# Interface mutations in a nanobody designed against a KH domain protein

Target, a KH domain-containing protein from a Granulicella bacterium: MEHSKDIADAITTLIKLMVDHPEGVRVECVPITDGSSLRISVDAADIGKVIGKQGRTARSLRILVTAMGMASKQRISLDIQE

Starting nanobody: EVQLVESGGGLVQAGGSLRLSCAASGSISRIDVMGWYRQAPGKQRVVVASIYSDGDPFYSNSVKGRFTISRDNAKNTVYLQMNSLKPEDTAVYYCWLQTVYGREYWGQGTQVTVSS

Predicted structure:
């Protein structure tokens, strides 16, 4: 079972609920050493919603994916594309 | 281009102290967290300490109480004060940072050797 795909799908759904342009949300799962990187693209107008004030929304998202990765013994990072 | 430059490593006797510094330069998006990892011979790179931009620190259990991390946000610089050093602390120490976008940058590493 591809746990990183399930995590990517969950993150995609969550981000779509956070933004004004859900149709612009893309999450690409890319292999890295010891795990996966989730590369997130959103509409340019929505970048601020995903980052959050002082970066706190992005930090919270990273904490969540790290916890999900620990359950599957993977390192999962989150990379928001500009 | 982003560049991390570590300094302060070296050889020290057990019980001694060293202070590591790392300055980040170049075109850097807003930095969320800076820190230090280490890699002993034959082992995986593991976190030593990190610190968020608001000053909230993290220490691994093996260094808590002996090491102190701090940062100077104006200079994009992170410091690691290492006290009560043990031979087990011998490793290459890597400076690391992560931006709010999630991009990670690594220094080239500085050798710390603690002799008994």
């Amino acid at each position: 079972m591809e746990h990183s795909k399930d995590i990517a799908d969950a993150i995609t759904t969550l981000i779509k609920l956070m933004v004004d342009h859900p149709e612009g949300v893309r999450v690409e799962c890319v292999p890295i050493t010891d795990g996966s990187s989730l590369r997130i693209s959103v509409d340019a107008a929505d970048i601020g919603k995903v980052i959050g004030k002082q970066g706190r929304t992005a930090r919270s998202l990273r904490i969540l994916v790290t916890a999900m990765g620990m359950a599957s013994k993977q390192r999962i990072s989150l990379d928001i594309q500009e | 281009e982003v560049q991390l430059v570590e300094s302060g490593g070296g050889l020290v006797q057990a019980g001694g102290s060293l202070r590591l510094s790392c300055a980040a330069s170049g075109s850097i998006s807003r930095i969320d967290v800076m820190g230090w990892y280490r890699q002993a011979p034959g082992k995986q790179r593991v976190v030593v300490a990190s610190i968020y931009s608001d000053g909230d620190p993290f220490y691994s259990n093996s260094v808590k109480g002996r090491f102190t991390i701090s940062r100077d946000n104006a200079k994009n610089t992170v410091y690691l004060q290492m006290n009560s050093l043990k031979p087990e602390d011998t490793a290459v120490y890597y400076c690391w940072l992560q931006t709010v976008y999630g991009r990670e940058y690594w220094g080239q590493g500085t050798q710390v050797t603690v002799s008994s």

The site spanned a helical face of the target (Ile51, Arg59, Arg62), adjacent strands (Arg75, Ser77, Asp79, Ile80) and nearby loops. Initially, the binder's CDR1 and CDR2 lay by target Arg56, Arg59 and Glu82, while CDR3 reached from the helices to the strands. All structures and binding effects here were computed, and none was measured. Numbering is sequential along each chain, and each variant was built on and compared with the incumbent, the best design to that point.

## CDR2 and the CDR3 tip

Y52R replaced a CDR2 tyrosine that rested against target Arg59. Modelled binding dropped. The variant could not be placed reliably on the target, plausibly because one positive charge now faced another.

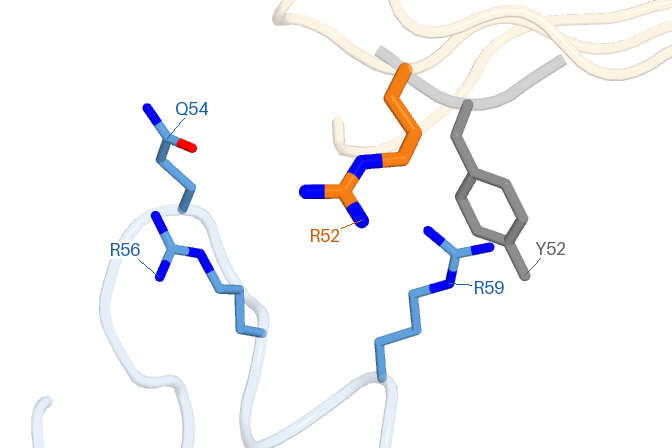
Y52R near target Gln54, Arg56 and Arg59, with the old side chain gray, the new one orange and target residues blue. In every panel, a dashed line is a polar contact in that particular model; the text follows the consensus of the predictions, so the two can differ.

G102L added a side chain where CDR3 grazed target Arg62 and Leu78. The mutation was predicted to destabilize the complex. No dependable binding mode emerged, suggesting too little room for leucine or a need for glycine's backbone flexibility.

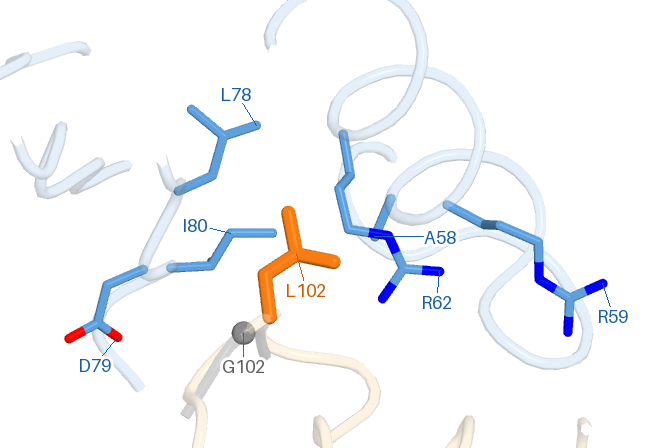
G102L with target residues including Arg62, Leu78 and Ile80.

T99V exchanged a hydroxyl for a methyl group at a CDR3 residue in marginal contact with target Arg62. Predicted engagement intensified, and this variant became the incumbent. The pose shifted: the backbones of binder Val99 and Gly102 hydrogen-bonded to Arg62, Gln98 settled against it, and Gly102 took over from Tyr101 the backbone bond to target Ile80. Binder Ser29 lost its hydrogen bond to Glu82, and Val100 left Gly55. Because the new bonds involved backbone, valine probably acted by reseating the loop.

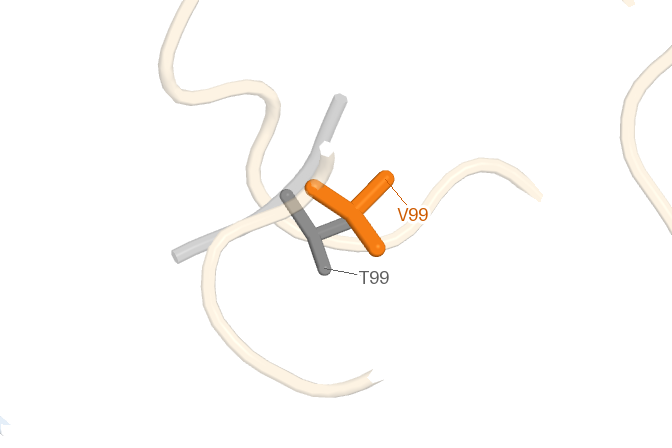
T99V, with no target residue near enough to be drawn.

## The Arg59 contact and the body of CDR3

D32W removed the CDR1 aspartate that formed a salt bridge with target Arg59. The computed effect was much weaker binding. The pose became uncertain, consistent with losing a charge pair, adding a bulky ring, or both.

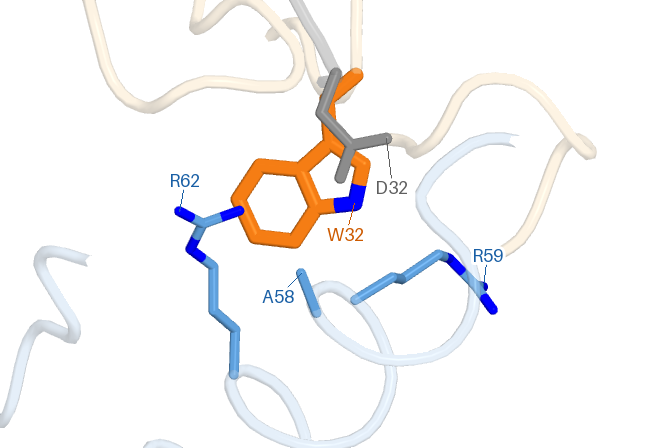
D32W beside target Ala58, Arg59 and Arg62.

Y101P and G102R together altered the tyrosine lying against target Ile47, Ile51 and Glu82 and the glycine bonded to Arg62 and Ile80. The pair pushed predicted binding sharply downward. No reliable complex was obtained. Proline could have distorted the loop and arginine could have crowded or repelled Arg62, but their effects were not separable.

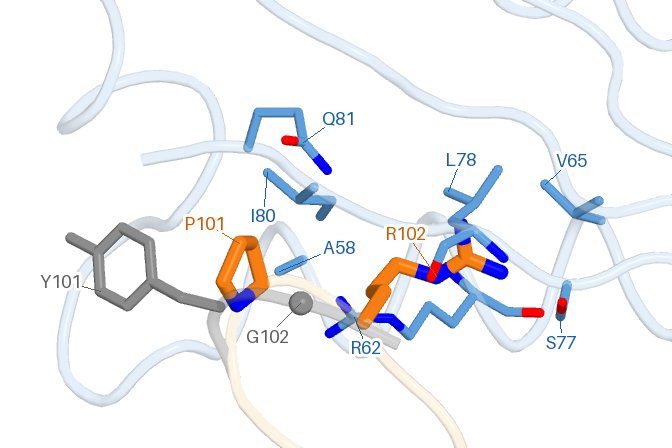
Y101P and G102R laid onto the earlier design's pose, near target Arg62, Leu78 and Ile80.

D32N was combined with G102R, changing both the binder's salt bridge to Arg59 and the glycine held by Arg62 and Ile80. Binding dropped steeply in the model. The placement was unresolved, and with Gly102 also replaced, the cost of neutralizing Asp32 remained unknown.

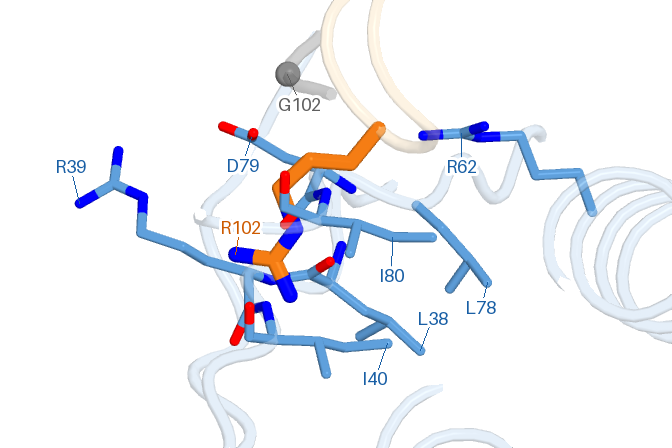
G102R laid onto the earlier design's pose, near target Arg62, Asp79 and Ile80.

Y101V alone shortened the side chain that covered target Ile47, Ile51 and Glu82. It was predicted to destabilize the complex greatly. The variant had no well-defined pose; in this sequence background, the smaller side chain may have covered too little of the hydrophobic patch.

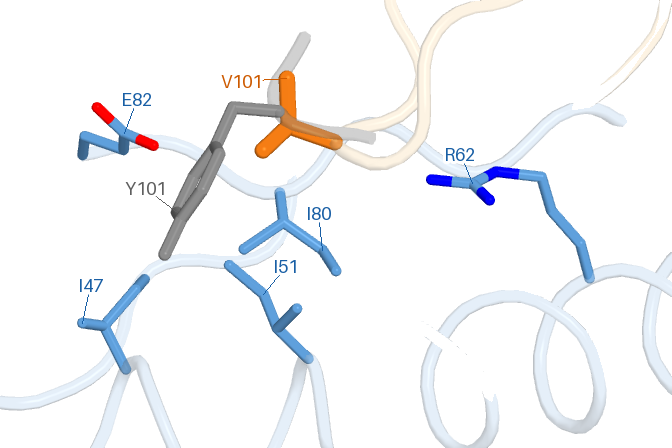
Y101V with target residues including Ile47, Ile51 and Glu82.

R103N replaced the CDR3 arginine that lay against target Asp79 and had formed a salt bridge with it in the starting design. Modelled engagement waned markedly. No trustworthy placement was found, perhaps because asparagine lacked the reach and charge to complement Asp79.

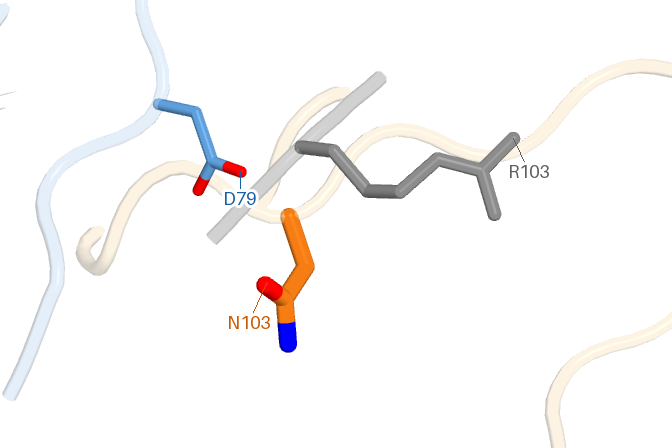
R103N beside target Asp79.

G102N introduced a small polar side chain where the binder's backbone bonded to target Arg62 and Ile80. The expected effect was far weaker binding. The pose was again indeterminate. Taken with the leucine result, this suggested that polar and nonpolar side chains alike disturbed this close backbone approach.

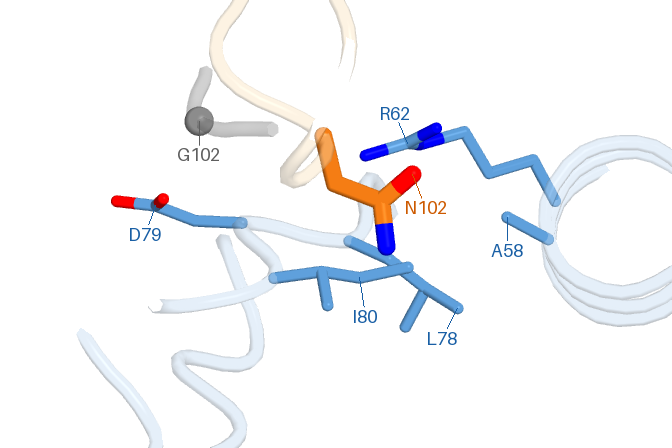
G102N laid onto the earlier design's pose, near target Arg62, Leu78 and Ile80.

V100W and Y101H changed neighboring CDR3 residues: Val100 touched target Ile51 and bonded to Arg62 through its backbone, while Tyr101 covered Ile47, Ile51 and Glu82. Together they drove computed binding far downward. The complex could not be modelled with confidence. Tryptophan's bulk or histidine's polarity may have suited the isoleucine patch poorly.

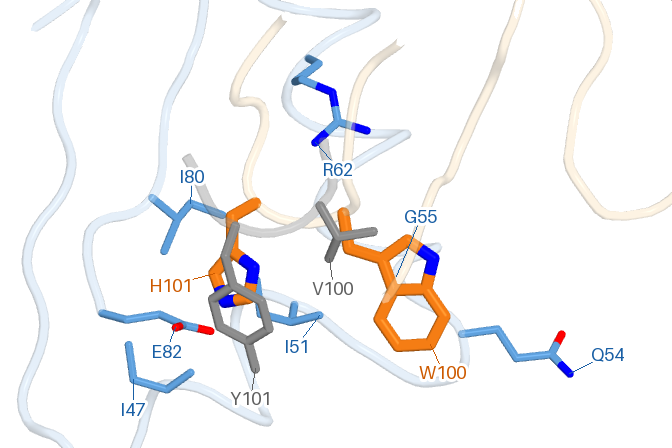
V100W and Y101H near target Ile47, Ile51, Arg62 and Glu82.

## CDR1, CDR2 and the helical face

S53D and V100Y replaced a CDR2 serine that brushed target Arg59 and the valine contacting Ile51 and Arg62. Binding fell steeply, according to the model. No credible pose resulted. A large ring at position 100 was again a possible cause, although neither mutation was isolated.

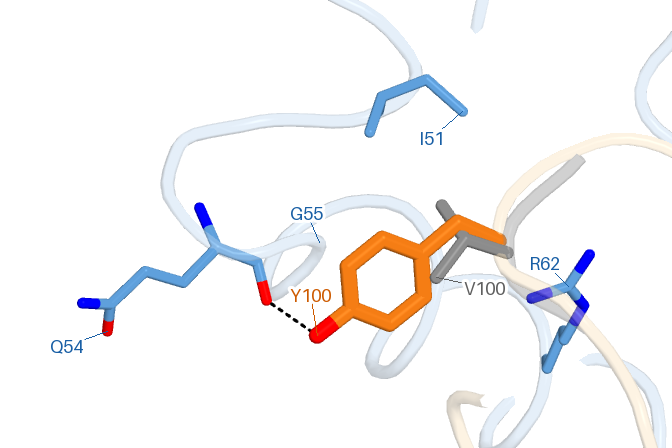
V100Y beside target Ile51, Gln54, Gly55 and Arg62.

S53E and Y101V changed the same serine near target Arg59 and the tyrosine over Ile47, Ile51 and Glu82. The combination was predicted to stabilize the complex greatly, and it became the incumbent. Binder Val101 still touched Ile51 and Glu82 but not Ile47, while Glu53 made no persistent target contact. Since Y101V alone had fared badly on the same incumbent, Glu53 made the difference in this pairing, though it was never tested by itself. The contacts did not explain the gain; longer-range attraction to the arginine-rich helical face was one possibility.

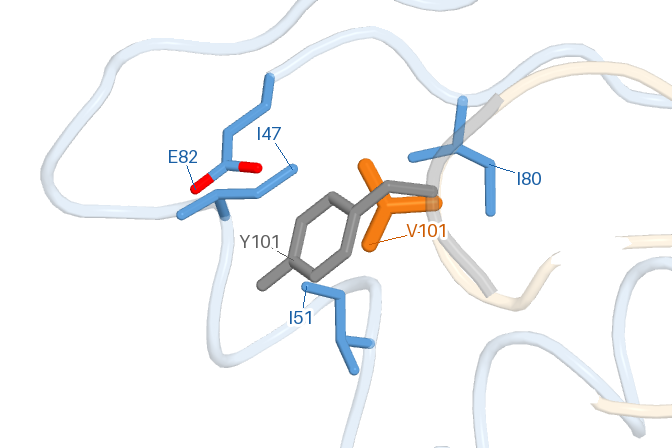
Y101V with target Ile47, Ile51, Ile80 and Glu82.

V33E placed an acid at a CDR1 position that had no lasting contact with the target. Computed engagement intensified, and the mutation was carried forward. Glu33 also stayed out of steady contact, but binder Asp54 gained a salt bridge with target Arg59. The benefit therefore appeared indirect, perhaps arising from added negative charge or a small adjustment of CDR2.

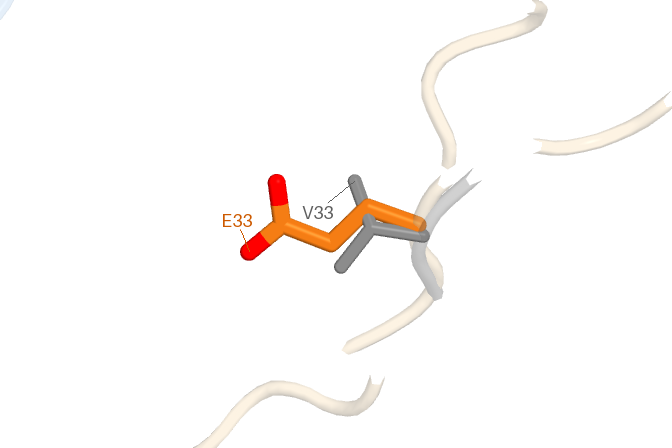
V33E, with no target residue within drawing range.

Y52R was tested on this more acidic incumbent, where Tyr52 still leaned on target Arg59. The predicted effect was weaker binding. Binder Arg52 kept contact with Arg59 but brought like charges together, and the salt bridge from Asp54 to Arg59 disappeared. This supported repulsion as the reason in both backgrounds.

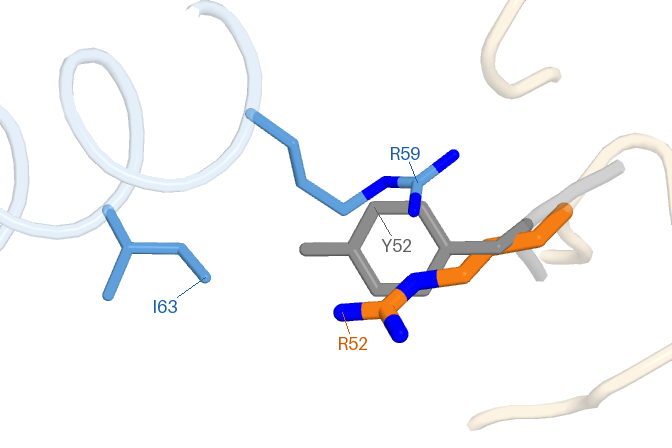
Y52R beside target Arg59 and Ile63.

## The strand contacts

E104P replaced the CDR3 glutamate that formed a salt bridge with target Arg75 and touched Ser77. It pushed modelled binding strongly downward. Proline retained the Ser77 contact, but the salt bridge was gone and binder Arg45 now lay close to Arg75. An attraction had apparently given way to a repulsion.

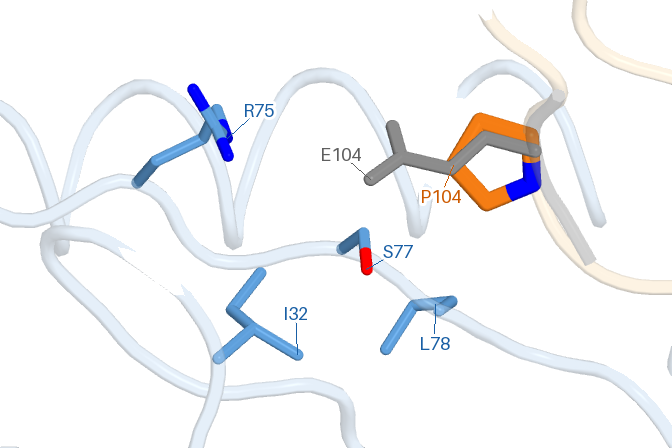
E104P near target Ile32, Arg75, Ser77 and Leu78.

Y52N and G102R altered the tyrosine against target Arg59 and the glycine bonded to Arg62 and Ile80. Predicted binding dropped sharply. The binder could not be positioned reliably, as with every other Gly102 replacement, so the contribution of Asn52 was undetermined.

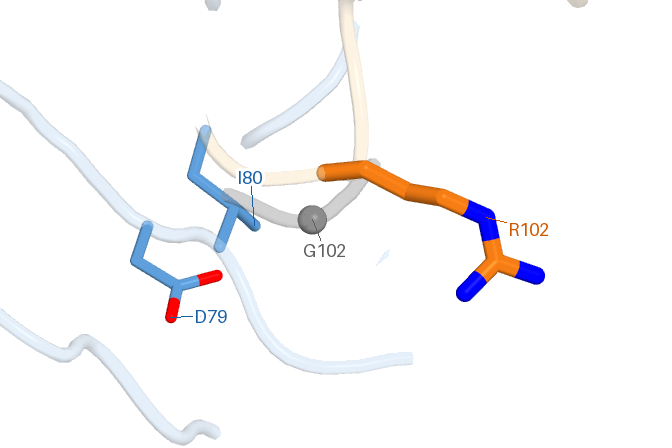
G102R beside target Asp79 and Ile80.

## What the target favored

The best design carried V33E, S53E, T99V and Y101V. It was predicted to bind far better than the starting nanobody, with a confidently modelled interface.

Final nanobody: EVQLVESGGGLVQAGGSLRLSCAASGSISRIDEMGWYRQAPGKQRVVVASIYEDGDPFYSNSVKGRFTISRDNAKNTVYLQMNSLKPEDTAVYYCWLQVVVGREYWGQGTQVTVSS

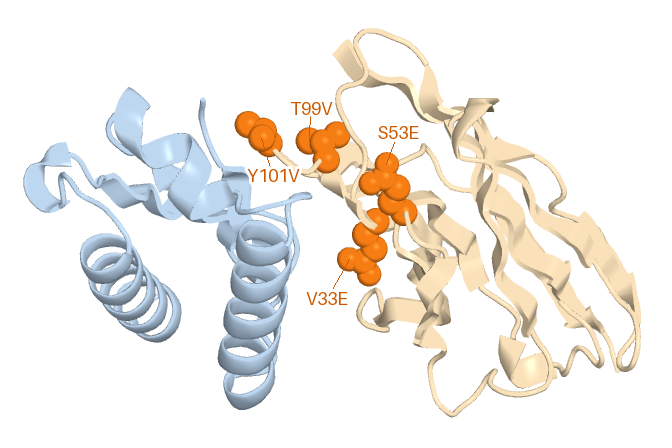
The final complex, with the target pale blue, the binder pale orange and side chains that differ from the start as orange spheres.

The predictions favored a compact CDR3 held largely through its backbone. Binder Val99, Val100 and Gly102 hydrogen-bonded to target Arg62, with Gln98 alongside, and Gly102 also paired with the backbone of Ile80. Valine was preferred to threonine at 99 and glycine to every alternative tried at 102. Position 101 supplied nonpolar contact with Ile51, but valine there was favored only in company with Glu53.

Around this core, the models favored complementary charge. Binder Asp32 and Asp54 paired with target Arg59, the neutral ring of Tyr52 lay against it, and Glu33 and Glu53 appeared to help without steady contact. On the strands, Arg103 suited target Asp79 and Glu104 suited Arg75, while framework Trp106 and Gln44 touched Arg75 and Asp34, respectively.

The predictions argued against a positive charge at binder position 52, a side chain at 102, and giving up the charged residues at 32, 103 or 104. Large aromatics at 100 also looked unfavorable, although they were tested only alongside other mutations.